# Nanobody substitutions against mRNA interferase YoeB

Target, YoeB from the Parcubacteria group: MTVYYHPHFQRSWRRLDRQIRERVEEKVALFRRDPFHIRLDTHRLHGKLKRFWSFSVDGRYRILFEFLDKTKTEAVFLDVGDHRIYR

Starting nanobody: DVQLVESGGGLVQPGGSLRLSCAASGFTISTYGTGWFRQAPGKEREFIGAISGGGGSTYYADSEQGRFTISRDNSKNTLYLQMNSLRPEDTAVYYCAKPMVSDQDNFRENNFGYWGQGTLVTVSS

Modelled complex:
């Protein structure tokens, strides 16, 4: 799995505490091996965000992303944070 | 805390050589990938090359013409950029950087989350 990072993701990532950035690294490594691993709770969003997906970093934080191809071999990470990423 | 400190910049004549150093702290360079970028006056920051974590594979920008070599010294936690056959067009601030997530094989600037302050290289007669 190849991951690309949107500038907005980078800005949000920079605001995270070190502990959360470490969890992001662990969960991104898991996502690259198996984007639908049960611990990620990966799901497609609804409504105006229906092109987008999210997966869990921990109980509070998630990553907002989009698959770039039908075979789901490439993704772009758009944002990371709590519930506010869905705005 | 992650820090990256570049050094070794200075004034050099065309055709000369210079070795830049990047002292890293807060992470182990043998575990994480690290890369070199530069920014010439009035231009966008551009990727030069990177060395991967683990095995230490090196990658260079497609525009790189074999004049630059990236290496590291794990005992000093230090990354190097050896620059040879320098030209006035190489005049820039040179930065080292660490990715947000380790083991990246795409080296877009947006993958890098930690940056040094840079060291100035001036190539002039």
């Amino acid at each position: 799995m190849t991951v690309y990072y949107h500038p907005h993701f980078q800005r949000s990532w920079r605001r995270l505490d070190r502990q959360i950035r470490e969890r992001v690294e662990e969960k991104v490594a898991l996502f690259r091996r198996d984007p639908f691993h049960i611990r990620l709770d990966t799901h497609r969003l609804h409504g105006k965000l229906k092109r987008f997906w999210s997966f869990s970093v921990d109980g509070r934080y998630r990553i907002l992303f989009e698959f770039l191809d039908k075979t789901k071999t490439e993704a772009v990470f758009l944002d990371v944070g709590d519930h506010r990423i869905y705005r | 805390d992650v820090q990256l400190v570049e050094s070794g910049g200075g004034l050099v004549q065309p055709g000369g050589s210079l070795r830049l150093s990047c002292a890293a702290s807060g992470f182990t360079i043998s575990t994480y990938g690290t890369g070199w970028f530069r920014q010439a006056p009035g231009k966008e920051r551009e990727f030069i090359g990177a060395i991967s974590g683990g095995g230490g594979s090196t990658y260079y920008a497609d525009s790189e013409q074999g004049r630059f070599t990236i290496s590291r010294d794990n005992s000093k936690n230090t990354l190097y950029l050896q620059m040879n056959s320098l030209r006035p067009e190489d005049t820039a601030v040179y930065y080292c950087a660490k990715p947000m997530v380790s083991d990246q094989d795409n080296f877009r600037e947006n993958n890098f989350g930690y940056w040094g302050q840079g060291t100035l290289v001036t190539v002039s007669s």

Numbering is sequential along each chain, without an antibody scheme. The target site includes a strand (V3, Y4, Y5) and helical residues such as F9, Q10, W13, E25 and V28. The nanobody meets it mainly through its CDR3 loop.

Each round makes substitutions in the parent, the best nanobody so far. Every structure, and every gain, loss or lack of change, is computed rather than measured.

Round 1. Q: What does M100L+N110G do? A: It underperforms heavily in silico. In the parent, M100 lies against target Y5, F9, Q10 and W13, and binder N110 against target P7. The variant has no reliable placement. Branched leucine may fit the aromatic patch less well than flexible methionine, or glycine may loosen the loop.

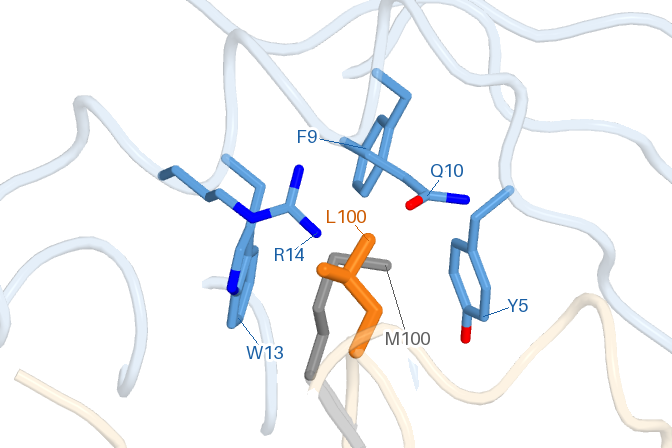
M100L beside target Y5, F9, Q10 and W13, with the old side chain gray, the new one orange and target residues blue. Here and below, any dashes link polar atoms that lie close in one sampled model; the text counts only contacts that most of the models share.

Round 2. Q: How does S102K fare? A: It is predicted to destabilize the complex. Binder S102 hydrogen-bonds to target E25 through both backbone and side chain. Lysine offers a complementary charge but gives up the short hydroxyl, and its contacts remain uncertain.

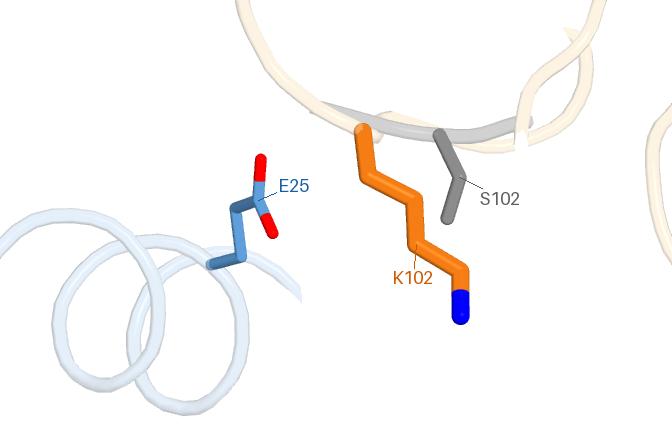
S102K beside target E25.

Round 3. Q: What follows from Y114I? A: The modelled interface deteriorates sharply. Binder Y114 rests against target W13, and the variant cannot be placed with confidence. Isoleucine may be a poor replacement for that broad, polar-tipped ring.

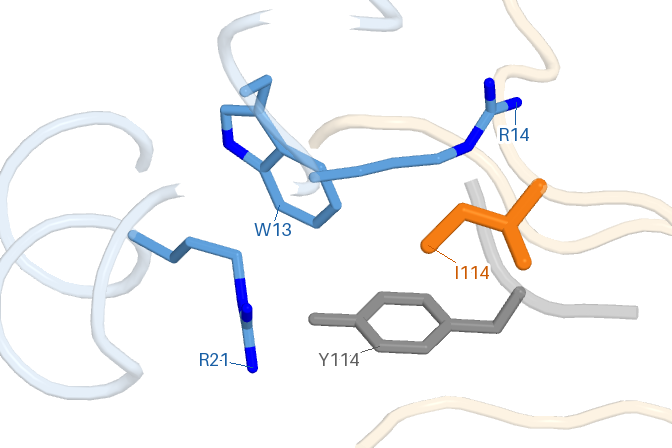
Y114I with target W13, R14 and R21.

Round 4. Q: How does N106K+N110Y compare with the parent? A: It underperforms by a wide margin in silico. Binder N106 hydrogen-bonds to the backbone of target V3, while binder N110 touches target P7. The larger replacements might crowd this edge, but no dependable pose shows it.

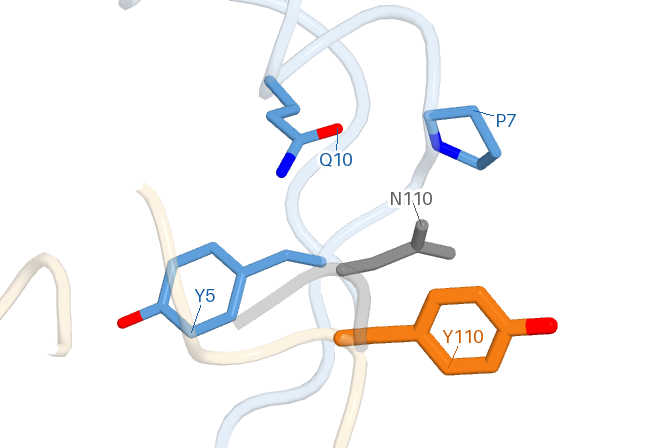
N110Y overlaid on the parent's pose, near target Y5, P7 and Q10.

Round 5. Q: What happens with F112D+G113Y? A: Strong destabilization is predicted, with no settled binding mode. The backbone of binder F112 hydrogen-bonds to target Q10, and binder G113 grazes target Q10 and W13. Adding charge and replacing a flexible glycine could each distort this stretch.

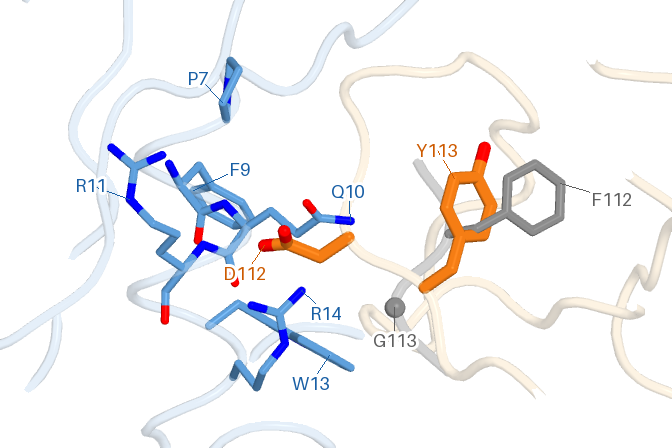
F112D+G113Y overlaid on the parent's pose, near target Q10, W13 and R14.

Round 6. Q: What does S102R do? A: The modelled interface deteriorates. Arginine keeps the backbone hydrogen bond to target E25 and lies against it, but the side-chain bond disappears. Binder V101 and D103 gain contacts with target Y5, while binder Y114 leaves target W13. An opposite charge nearby does not guarantee a salt bridge.

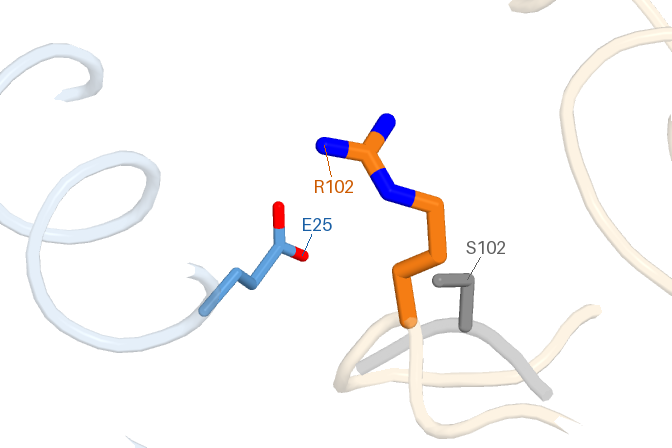
S102R beside target E25.

Round 7. Q: How does V101R+F112R fare? A: In silico, it underperforms severely. Binder V101 nestles against target E25 and V28, and the backbone of binder F112 bonds to target Q10. The variant's position is unresolved, though turning two hydrophobic residues into long cations plausibly disrupts packing.

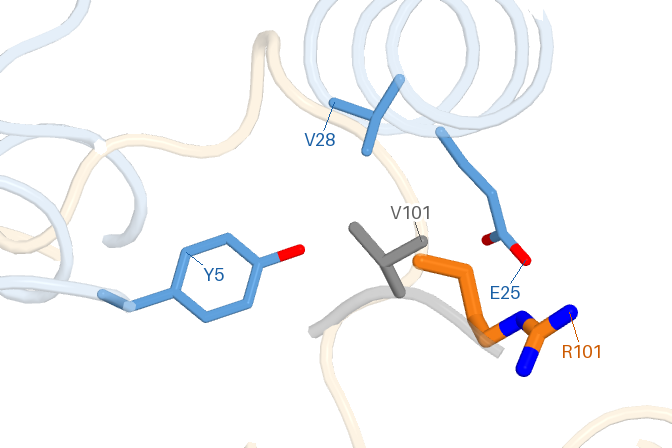
V101R overlaid on the parent's pose, near target Y5, E25 and V28.

Round 8. Q: What follows from V101F+D103E? A: The modelled interface improves, and this becomes the parent. Phenylalanine retains valine's contacts and also reaches target Y5, F9 and V24, whereas binder E103 only brushes target A29 and R32. Binder Q104 gains a hydrogen bond to target Y5 as binder N106 loses its bond to target V3. Better filling of a hydrophobic pocket is a likely reason, although neither substitution is tested alone.

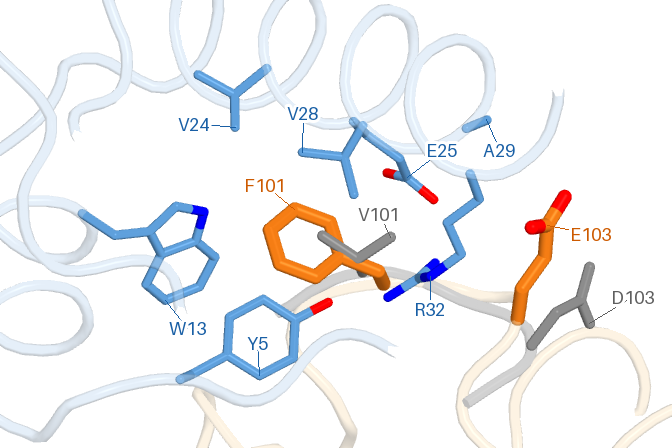
V101F+D103E with target Y5, V24, E25, V28, A29 and R32.

Round 9. Q: What happens with Y114E? A: It is predicted to stabilize the complex and is carried forward. Packing against target W13 gives way to salt bridges with target R14 and R21, suggesting that an acid suits this basic patch in a way isoleucine cannot. Elsewhere, binder D105 engages target T2, V3 and R32, while binder Q104 and N110 lose hydrogen bonds.

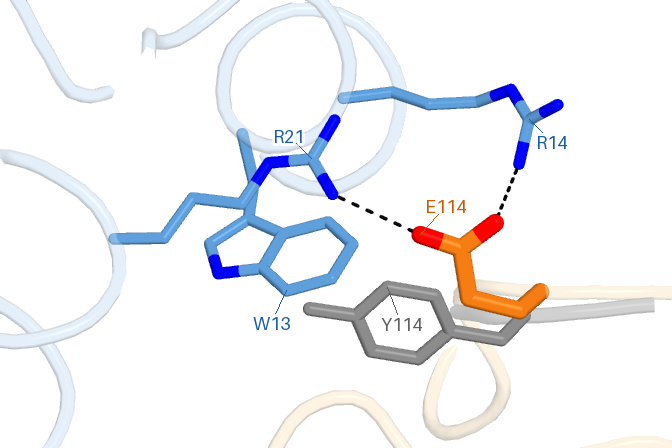
Y114E with target W13, R14 and R21.

Round 10. Q: What does F101S+S102G do? A: The modelled interface deteriorates greatly, leaving no trustworthy pose. The pair removes both the ring seated among the target's hydrophobic residues and the hydroxyl bonded to target E25. Either loss could contribute.

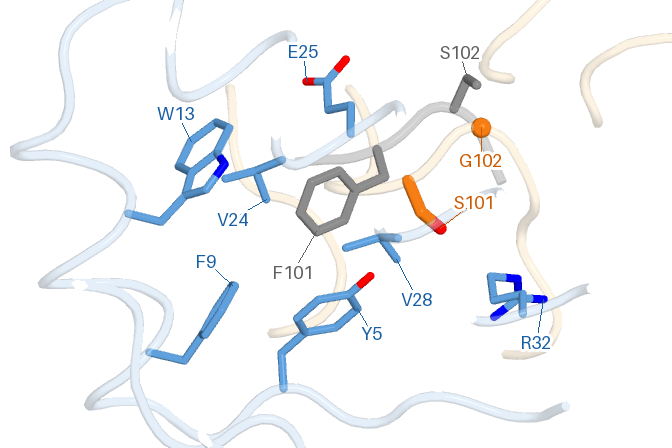
F101S+S102G with target Y5, F9, W13, V24, E25 and V28.

Round 11. Q: How does G55S+S102K fare? A: It performs about equally in silico, so the parent stays. Binder position 55, in CDR2, makes no lasting target contact with either residue. Binder K102 keeps only the backbone bond to target E25. The contrast with round 2 may mean that this parent depends less on the hydroxyl, though G55S could play a part.

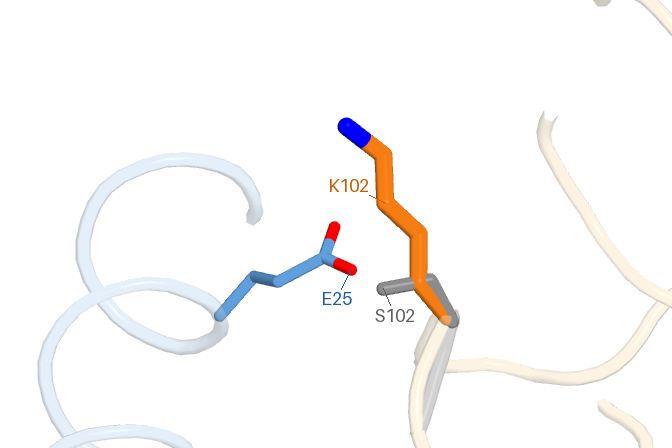
S102K beside target E25.

Round 12. Q: What follows from D105E+N111L? A: It is predicted to destabilize the complex greatly. Binder D105 touches target T2, bonds to the backbone of target V3 and pairs with target R32, while binder N111 lies against target Y5. A longer acid or a nonpolar leucine may fit poorly along the strand, but the variant's contacts cannot be established.

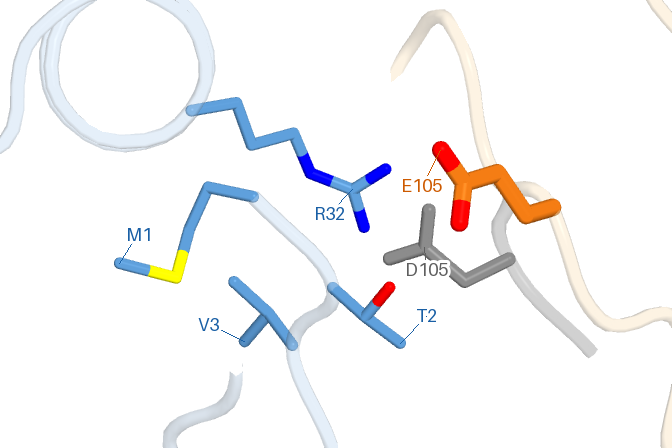
D105E with target M1, T2, V3 and R32.

Round 13. Q: How does E103R+D105E compare with the parent? A: It underperforms in silico. In this parent, E103 forms salt bridges with target R32 and R33. Arginine merely skims R32, consistent with repulsion between like charges. Binder E105 also loses aspartate's hydrogen bond and salt bridge, so the cause may be shared.

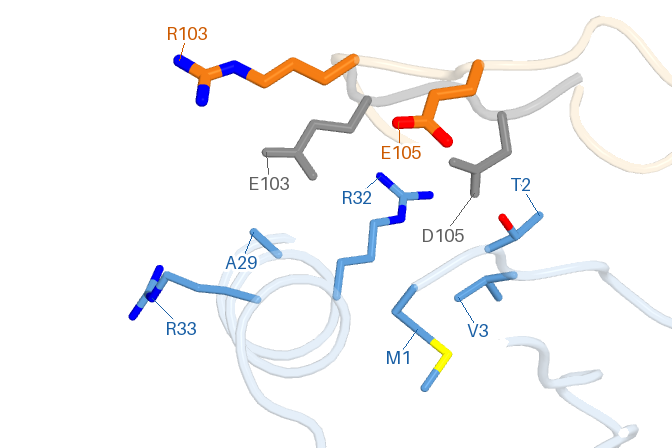
E103R+D105E with target T2, V3, R32 and R33.

Round 14. Q: What happens with E103D+R108N? A: The modelled interface deteriorates. The shorter acid still pairs with target R32 but no longer with R33, and binder N108 lacks arginine's contact with target Y4. Binder D105 also disengages. Reach may matter as well as charge, although the two effects cannot be separated.

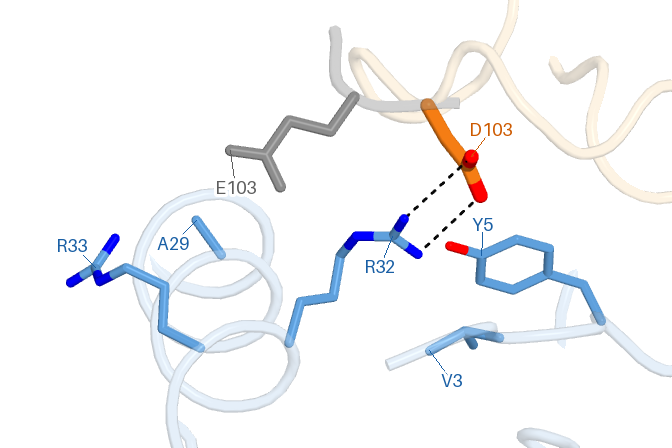
E103D with target A29, R32 and R33.

Round 15. Q: What does N111Y+G113K do? A: It underperforms drastically in silico. Binder N111 sits against target Y5, and the backbone of binder G113 hydrogen-bonds to target R14. No clear pose emerges for the variant. As rounds 5 and 12 also hint, these positions may have little room for bulk.

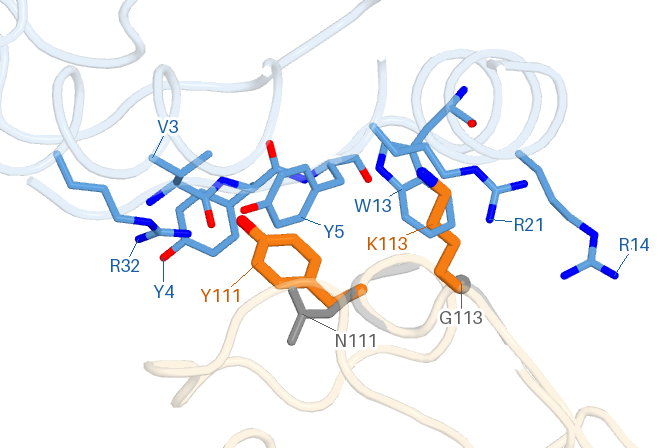
N111Y+G113K overlaid on the parent's pose, near target Y5, W13 and R14.

Round 16. Q: How does F101W fare? A: A large destabilization is predicted. Tryptophan touches the same target residues as phenylalanine and adds a hydrogen bond to target Y5, so its own contacts do not explain the result. Binder D105 loses its salt bridge, and binder N106 and N110 lose packing against target Y4 and P7, respectively. Perhaps the larger ring displaces the loop.

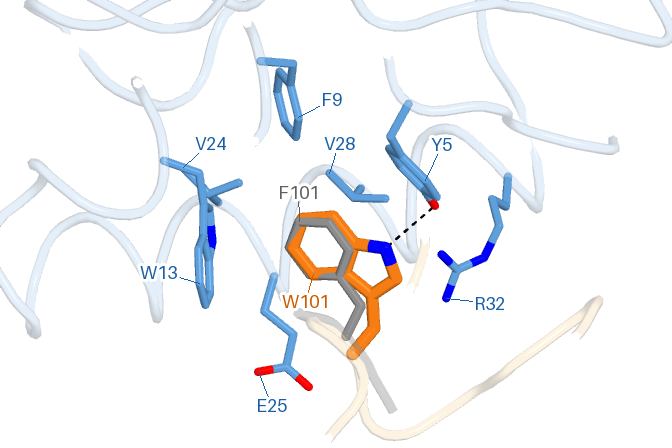
F101W with target Y5, F9, W13, V24, E25 and V28.

Round 17. Q: What follows from R108P+N111S? A: It outperforms the parent in silico and is kept. Binder position 108 shifts from target Y4 to Y5, which binder S111 still touches. Binder Q104 regains its bond to target Y5, and binder N110 and E114 gain packing against target Q10 and W13, respectively, although binder D105 disengages. Proline's rigidity and serine's small size may together settle the loop.

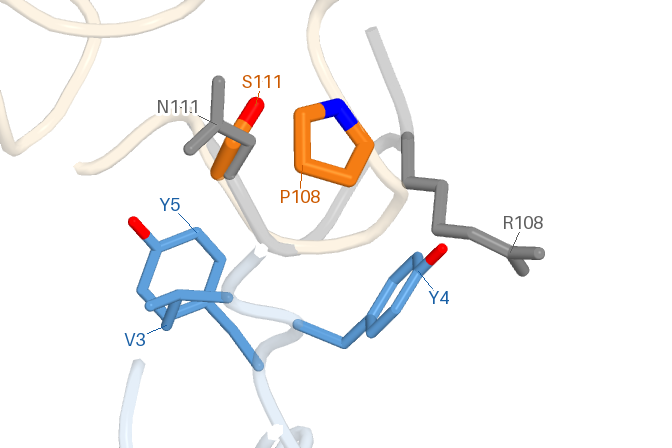
R108P+N111S with target V3, Y4 and Y5.

The best design carries V101F+D103E+R108P+N111S+Y114E. It far outperforms the starting nanobody in silico, and its interface is modelled with confidence.

Final nanobody: DVQLVESGGGLVQPGGSLRLSCAASGFTISTYGTGWFRQAPGKEREFIGAISGGGGSTYYADSEQGRFTISRDNSKNTLYLQMNSLRPEDTAVYYCAKPMFSEQDNFPENSFGEWGQGTLVTVSS

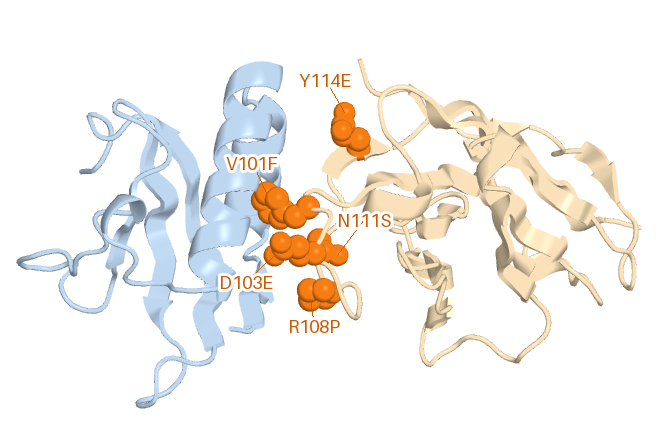
The final complex, with the target pale blue, the binder pale orange and the substituted side chains as orange spheres.

The predictions favor a hydrophobic CDR3 center, with binder M100 and F101 against target Y5, F9 and W13, and the phenyl ring also reaching target V24 and V28. Alongside, binder Y32 and S102 hydrogen-bond to target E25. At the basic edges, the models favor glutamates: binder E103 pairs with target R32, and binder E114 with target R21. Compact P108 and S111 in the binder appear to suit target Y5, while binder N110 and the backbones of F112 and G113 bond to target Y5, Q10 and R14, respectively.

Single substitutions in the binder argue against tryptophan at 101 and isoleucine at 114, and show no predicted benefit from long cations at 102. Less certainly, paired substitutions argue against serine or arginine at 101, reversing or shortening the acid at 103, lengthening the acid at 105, and adding bulk at 110, 111 or 113.